Antibody Fv design against phosphocarrier protein HPr

The target is HPr from Eubacteriales incertae sedis, a small phosphoryl carrier of the bacterial sugar uptake system. The site spans its N-terminus, several strands with their loops, and part of a helix. All structures and outcomes here are computed, not measured in an assay.

Target sequence: MAEMHTKIKNKTGLHARPASAFTEFCKGYPNEITLLNGEKEINPKSIISILAGGISKGTELKVVVEGEDAGKVCREIAGFLDGLEG

Starting Fv: VH: EVQLVESGGGLVQPGGSLRLSCVASGLSLSGRPVSWVRQAPGKGLEWVSAISRKGKKTYYSDSVKGRFTISRDSSMNTLYLQMDSLRVEDTAVYFCARDGDLEVSFVHVYLSKLGYWGQGTLVTVSS VL: QSVVTQPPSVSAAPGQKVTISCSGGSFGDDLNAVSWYQQLPGTAPKLLIYDNNKRPSGIPDRFSGSKSGTSATLDITGLQTGDEADYYCGTTDDSGTKLVFGGGTKLTVL

Modelled complex:
Amino acid sequence: MAEMHTKIKNKTGLHARPASAFTEFCKGYPNEITLLNGEKEINPKSIISILAGGISKGTELKVVVEGEDAGKVCREIAGFLDGLEG
Amino acid sequence: EVQLVESGGGLVQPGGSLRLSCVASGLSLSGRPVSWVRQAPGKGLEWVSAISRKGKKTYYSDSVKGRFTISRDSSMNTLYLQMDSLRVEDTAVYFCARDGDLEVSFVHVYLSKLGYWGQGTLVTVSS
Amino acid sequence: QSVVTQPPSVSAAPGQKVTISCSGGSFGDDLNAVSWYQQLPGTAPKLLIYDNNKRPSGIPDRFSGSKSGTSATLDITGLQTGDEADYYCGTTDDSGTKLVFGGGTKLTVL
């Protein structure tokens, strides 16, 4: 079990192409992954959940990962988010 | 006031069963991982089991896997440990412990920061 | 199963500094953060240090932690007789699914 804080830096946040790219990235992990935007829970493996999540530039997120290698997965997700462009 | 209160300990023969309860007040046992930790008389701490923030994952030490079952009733704010096939080496004080709501800027493993503890309940396994 | 090793006892005089060591093969991975717990006689453990070197609210700064390589330390300065306790380090195993405690260190203040 692991968690990490991150802040969305890209211009469009998790909308349109960044949202789709991130969803496919997260689906590559067997782990249960949850994003927390305040008290709002977002399933990053669901494009509908991400788009409803209200994740824009400057949003502070908590990334929560369960299961094997949760710390490494958490770090990789945060790196992906930090590398978003657009 | 925050309190975690364990109960259900007692004397049982080898091969027997017990169910431990931990009731929380001033603190939610939902939305954060919660653990059982035991301490044999005169010995050190041994982590036993944990349940994830959503309850979808349960974790066990190798010494208890297959014999113990952790569960949580969020409506009663209560954590349980069902202990089956008890052995003499399971004799210990059993503590309920929850993640401490401590924020970190890097990876934070919930199991490594147990910020809330009960006083424990004694389980004695003896013939 | 990961092994985490502590000396069984340490001692120092009031007002002095004591260092309690903790070693484990998995400590070299930054993901395996170390926590420290104090257990006063007859009481439940209390979290002193988390995330290698951070203090929860209410823990005085004379308690400090560090991790380097396969070793972690808890330093206690300005030692008081009320600090006599058992001290445990804890971390996760390499899978990230299990908590492992060291065997504990009994601190005696002489």

Binder residues are prefixed H: (heavy) or L: (light) and numbered sequentially along each chain, not by an antibody scheme. Unprefixed residues belong to the target.

At the start, H:R32 forms a salt bridge with E3, while H:R53, H:K54 and H:K56 in CDR-H2 pair with the strand glutamates E32 and E41. H:Y59 hydrogen-bonds to E66 and the G67 backbone, and L:L31 rests on helix residues G71 and R75. Each step mutates the working design, meaning the best so far, and is compared with it.

Step 1. The variant with H:S52->R, H:V104->I and H:Y110->K is predicted to bind more weakly than the working design. Originally, H:S52 in CDR-H2 grazes M1 and E66, while in CDR-H3, H:V104 grazes H5 and H:Y110 grazes M1 and E3. The variant has no reliable pose, so contacts cannot explain the loss.

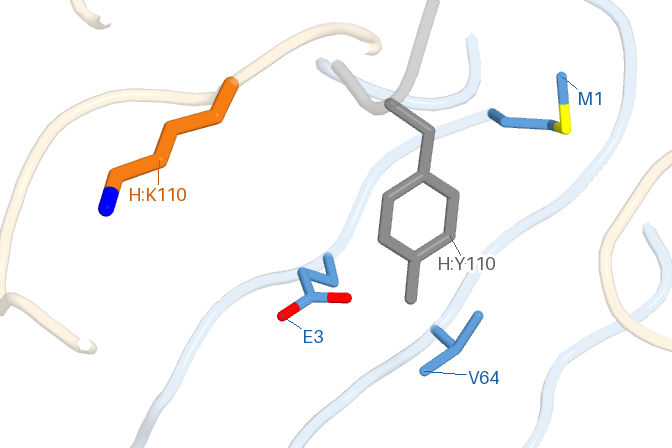
H:Y110->K laid onto the earlier pose near M1, E3 and V64, with the old side chain gray, the new one orange and target residues blue. These views use one predicted model apiece and draw its polar contacts as dashes; the text goes by what most predictions agree on, which may be fewer bonds.

Step 2. If H:K56->Q, H:Y110->K and L:L31->P are engineered in, the target is expected to find the Fv a looser partner. The mutations remove the charge paired with E32 and the CDR-L1 leucine lying on the helix. Again no pose is trustworthy. Both losses share H:Y110->K, but neither isolates it.

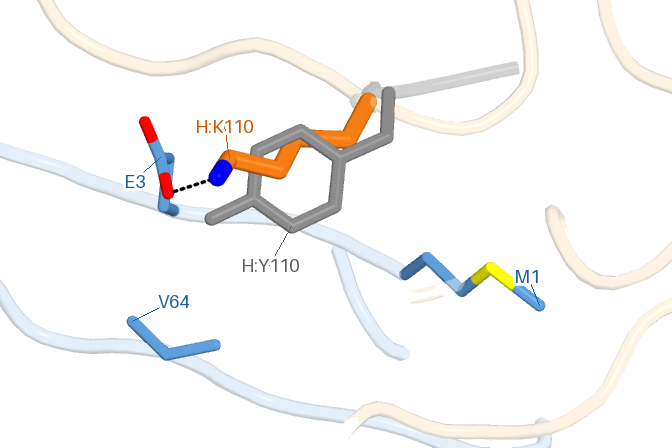
H:Y110->K beside M1, E3 and V64.

Step 3. With H:K54->R and H:K57->L in CDR-H2, predicted recognition of the target improves. The arginine keeps the lysine's salt bridges to E32 and E41, and the leucine packs against E66, which H:K57 only brushed. H:R53 also engages E66, while H:Y59 loses its hydrogen bond there. Closer packing around this glutamate may outweigh the lost bond. Both mutations are carried forward.

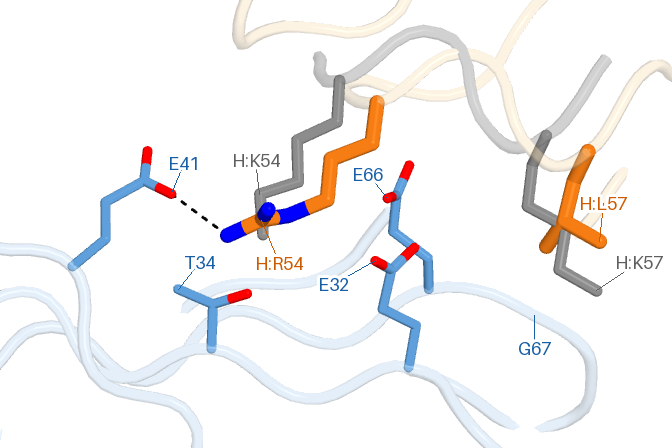
H:K54->R and H:K57->L with E32, T34, E41, E66 and G67.

Step 4. Relative to the working design, H:S30->H with H:S52->T seems to disfavor complex formation in the model. Position H:30, in CDR-H1, makes no lasting contact as either residue. H:T52 hydrogen-bonds to and packs against E66, which the serine only skimmed. These added contacts do not explain the decline, and the pair is dropped.

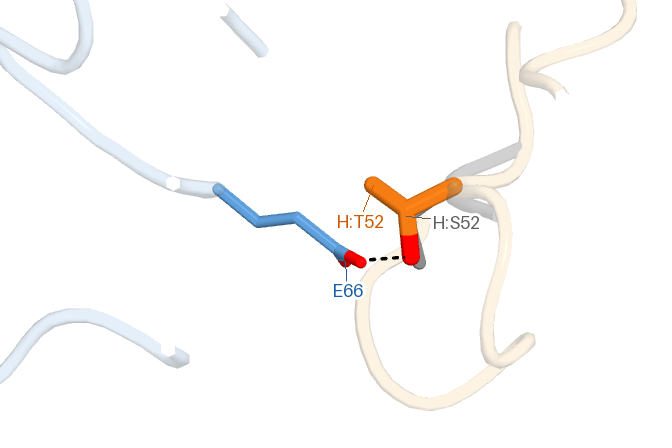
H:S52->T next to E66.

Step 5. Swapped into CDR-H3, H:V104->N and H:L111->Y impair predicted binding. The valine lies across E3, M4 and H5, whereas asparagine offers only a hydrogen bond to E3. H:L111 packs on A2, but the tyrosine merely brushes M1. Losing nonpolar cover over the first strand is a plausible cost.

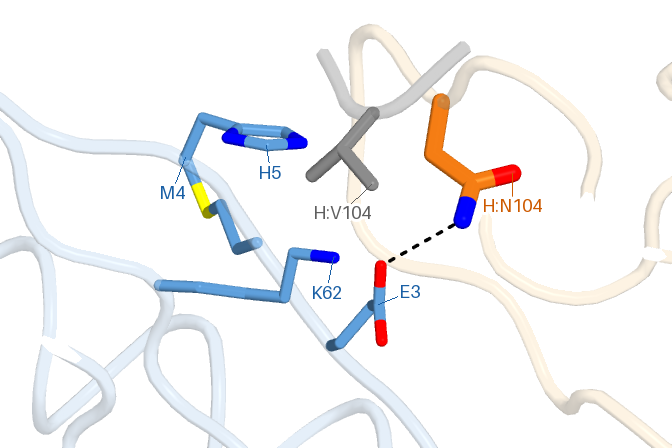
H:V104->N with E3, M4, H5 and K62.

Step 6. Per the model, H:K56->S, H:V107->F and H:Y110->G together probably boost affinity. The pose shifts. H:S56 trades the salt bridge with E32 for hydrogen bonds, and H:S52, H:R53 and H:R54 gain hydrogen bonds to that same glutamate. In CDR-H3, H:V107 hardly reached M4, but phenylalanine packs between M4 and helix residues G71, C74 and R75. Position H:110 gives up its packing and backbone bond at E3 for a backbone bond with M1. Small residues may let both loops settle closer while the ring fills a nonpolar patch. All three are kept, with no way to divide the credit.

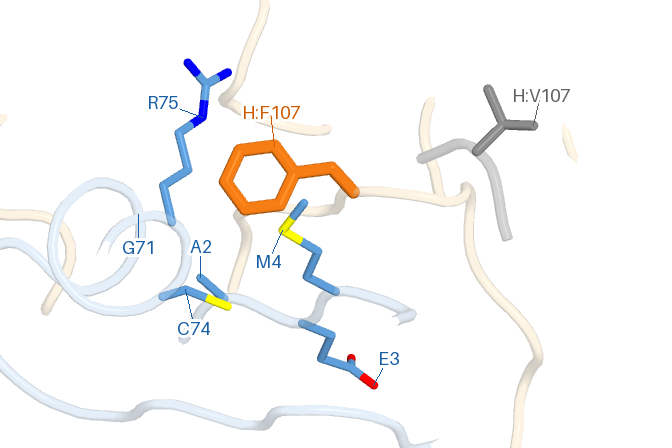
H:V107->F with A2, E3, M4, G71, C74 and R75, the old binder laid onto the new pose.

Step 7. The variant with H:S30->H and H:D99->E is expected to bind on par with the working design. H:H30 makes no steady contact. In CDR-H3, H:D99 skims M1, and the longer glutamate brings its charge near E3, an unfavorable pairing with no evident cost here. Neither mutation is kept.

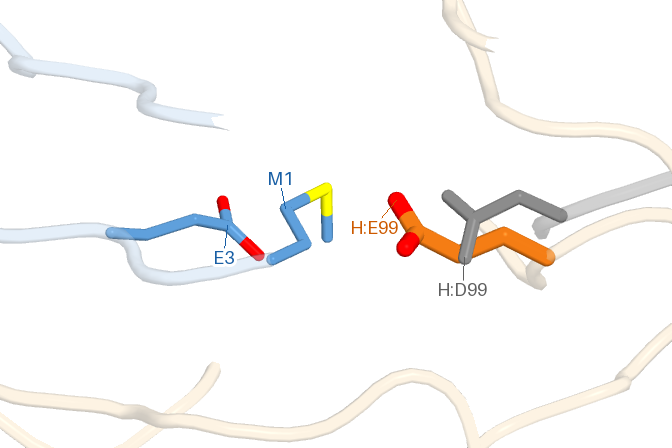
H:D99->E near M1 and E3.

Step 8. If H:S52->H, H:K113->Y and L:L31->W are introduced, the target is predicted to find the Fv a far looser partner. Large rings replace a serine hydrogen-bonded to E32, a CDR-H3 lysine paired with E3 and a leucine grazing R75. No dependable pose emerges, so crowding and lost polar bonds are only possible explanations.

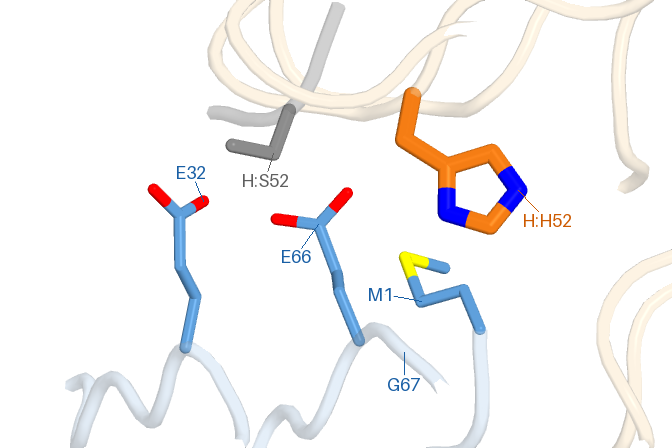
H:S52->H among M1, E32, E66 and G67.

Step 9. With H:L29->F in CDR-H1 and H:S105->R in CDR-H3, computed recognition is poorer than in the working design. Position H:29 stays off the target, and H:105 only brushes H5 before and after. H:G55 loses its backbone hydrogen bond to E32, which hints at an indirect effect on loop shape, but the contacts explain little.

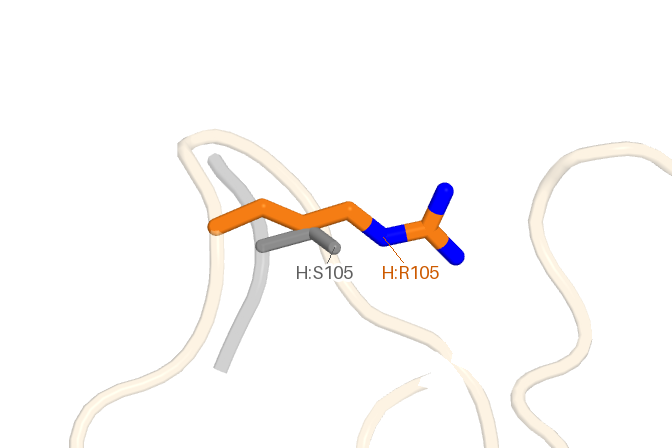
H:S105->R, with no target residue close enough to draw.

Step 10. H:R53->S with H:F107->L appears to disfavor the modelled complex. Serine keeps the backbone bonds to E32 and E66 and adds a hydrogen bond to E66, but loses the salt bridge with E41. Leucine makes none of the phenylalanine's contacts with M4 and the helix, and H:F106 also leaves M4. Both replacements may simply be too short.

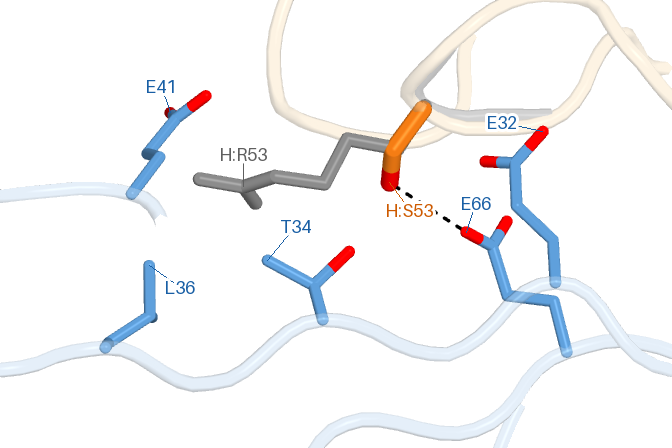
H:R53->S with E32, T34, L36, E41 and E66.

Step 11. Placed in CDR-H1, H:S30->H and H:P33->R boost predicted binding. The proline only grazed M1 and E66, whereas arginine forms a salt bridge with E66, and H:Y59 regains its hydrogen bond there. H:H30 still has no steady contact and accompanied no gain in steps 4 and 7, so the arginine is the likelier cause. Both join the working design.

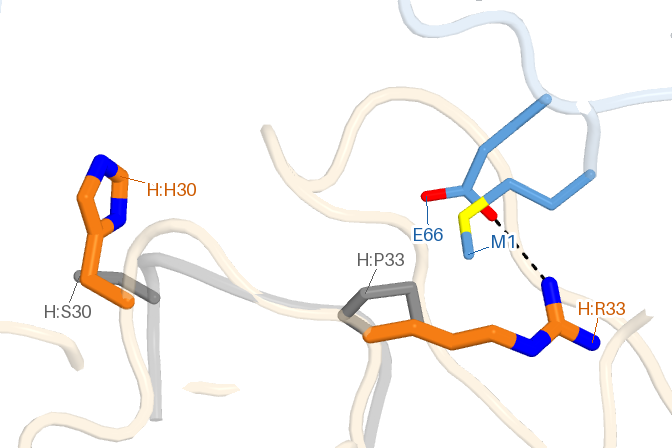
H:P33->R and H:S30->H, shown with M1 and E66.

Step 12. Per the model, H:R54->K with H:G110->W probably lowers affinity sharply. By now H:R54 packs on E32 and N43 and hydrogen-bonds to T34 and the I33 backbone. Lysine keeps the E32 contacts and pairs with E41, but loses the rest, which the broad guanidinium group seems better able to hold. Tryptophan exchanges the glycine's backbone bond with M1 for packing on A2, A70 and G71. H:R53 and H:G55 also lose contacts, suggesting a disturbed fit.

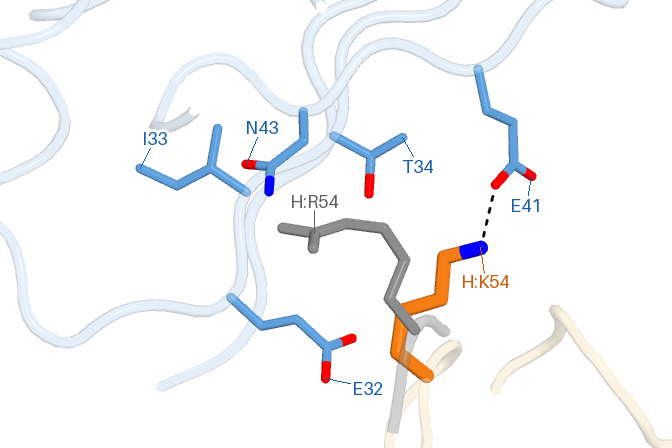
H:R54->K with E32, I33, T34, E41 and N43.

Step 13. The variant with H:L102->P and H:G110->Y in CDR-H3 is predicted to bind far more weakly. H:L102 has no steady contact, and proline only skims E3 and K62. The restored tyrosine keeps the M1 backbone bond and adds contacts with M1 and E3, yet H:R53 leaves T34 and L36, and H:F106 leaves M4. The ring's bulk or the proline's rigidity may unseat the loops.

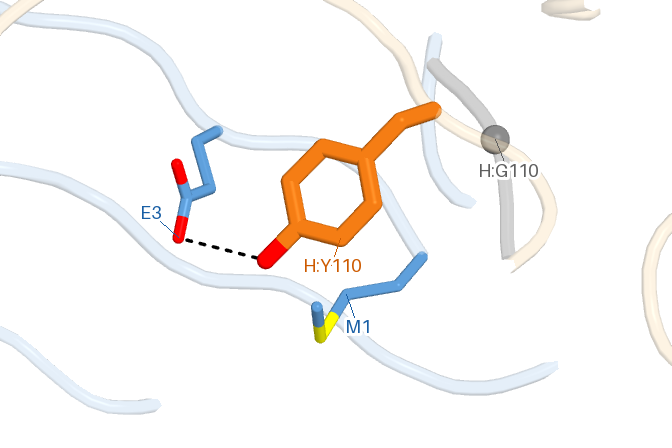
H:G110->Y beside M1 and E3.

Step 14. If H:R53->G and L:T97->K are built in, the target is expected to find the Fv a much looser partner. Glycine retains only the backbone bond to E32, losing the E41 salt bridge, the E66 bond and packing on T34 and L36. In CDR-L3, lysine replaces the threonine's packing on G67 and E68 with a salt bridge to E68, which apparently cannot compensate.

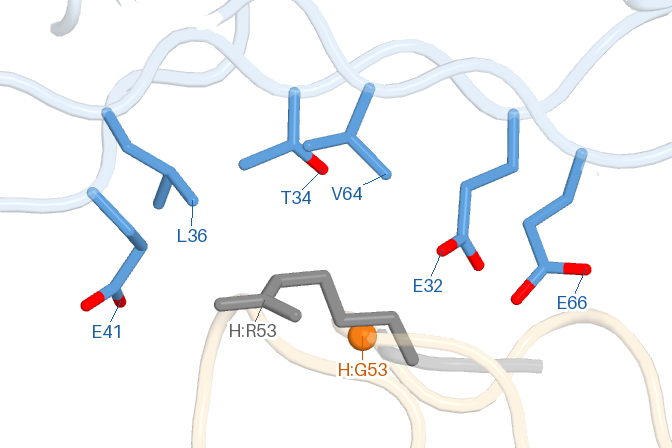
H:R53->G with E32, T34, L36, E41, V64 and E66.

Step 15. With H:S56->D and H:L57->P, predicted recognition is far poorer. Serine hydrogen-bonds to E32 through backbone and side chain, while aspartate hardly contacts it, plausibly through charge repulsion. Proline keeps the leucine's packing on E32 but not on E66, and may distort the turn, since H:G55 also loses its bond to E32.

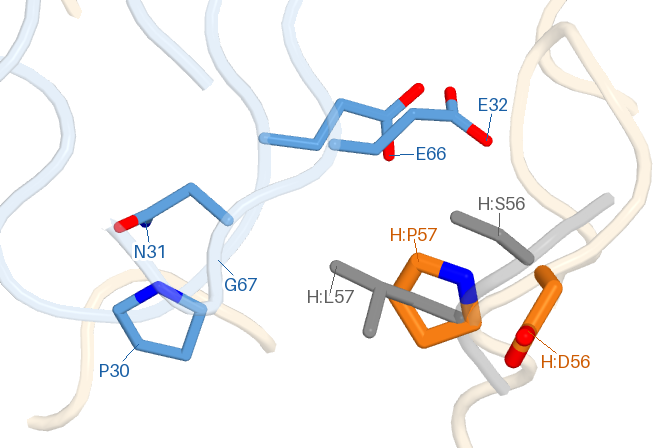
H:S56->D and H:L57->P with P30, N31, E32, E66 and G67.

Step 16. The combination of H:R53->E, H:G55->V and H:F107->Q seems to disfavor complex formation strongly in the model. The pose shifts. H:E53, an acid where arginine faced acids, loses all steady contact. Valine packs on E32 and E66 but lacks the glycine's backbone bond, and glutamine only grazes M4, leaving the helix. The H:R33 salt bridge also breaks. Both main anchoring regions appear to suffer.

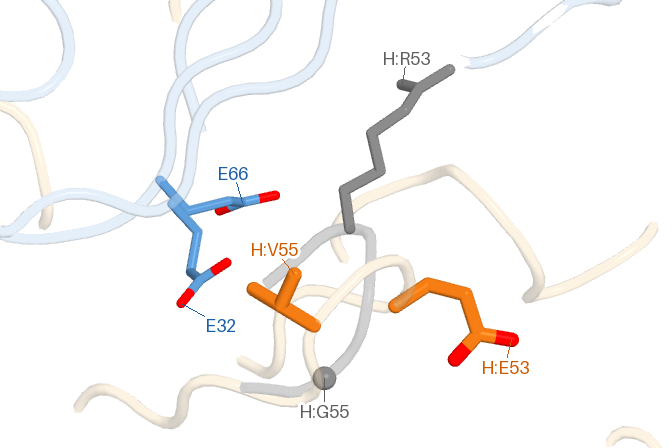
H:R53->E and H:G55->V near E32 and E66, the old binder laid onto the new pose.

Step 17. Swapped into the working design, H:Y59->F and L:G96->D boost computed binding. Phenylalanine gives up the tyrosine's hydrogen bonds to E66 and G67 and packs on G67 instead. In CDR-L3, glycine barely reached M1 and G67. Aspartate makes a backbone bond with M1, packs on D69 and hydrogen-bonds to the backbone of A70 and G71. It probably caps the start of the helix, where free amide groups suit a carboxylate. Both mutations are kept, though neither is tested alone.

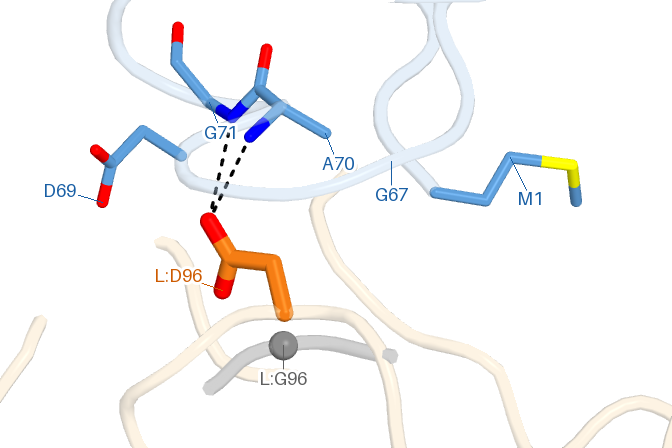
L:G96->D with M1, G67, D69, A70 and G71.

The step 17 design is the overall best, with a confidently modelled interface and far better predicted binding than the start. It carries H:S30->H, H:P33->R, H:K54->R, H:K56->S, H:K57->L, H:Y59->F, H:V107->F, H:Y110->G and L:G96->D.

Final Fv: VH: EVQLVESGGGLVQPGGSLRLSCVASGLSLHGRRVSWVRQAPGKGLEWVSAISRRGSLTFYSDSVKGRFTISRDSSMNTLYLQMDSLRVEDTAVYFCARDGDLEVSFFHVGLSKLGYWGQGTLVTVSS VL: QSVVTQPPSVSAAPGQKVTISCSGGSFGDDLNAVSWYQQLPGTAPKLLIYDNNKRPSGIPDRFSGSKSGTSATLDITGLQTGDEADYYCGTTDDSDTKLVFGGGTKLTVL

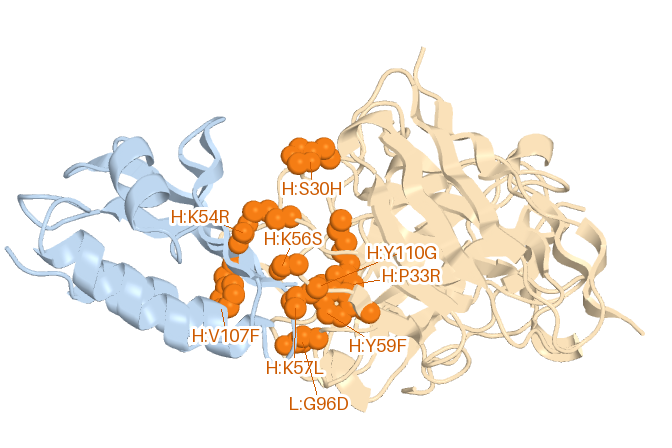
The whole final complex, with the target pale blue, the binder pale orange and side chains that differ from the start as orange spheres.

On the acidic strands, the predictions favor a CDR-H2 loop that surrounds E32 with hydrogen bonds, using small residues at H:52, H:55 and H:56, with leucine packing alongside at H:57. Arginines complete this region: H:R32 and H:R53 pair with E41, H:R33 pairs with E66, and H:R54 bonds to I33 and T34.

Around the first strand and helix, they favor phenylalanine at H:107, nonpolar residues at H:104 and H:111, glycine at H:110 against M1, and lysine at H:113 for E3. Aspartate at L:96 suits the start of the helix, with H:F59 on nearby G67.

Because the mutations come in groups, the cautions are tentative. The predictions disfavor designs with acids at H:53 or H:56, shorter side chains at H:53 or H:107, larger ones at H:52 or H:110, or new prolines in the binding loops. An added contact is not enough if the hold on E32, E41 or M4 loosens in exchange.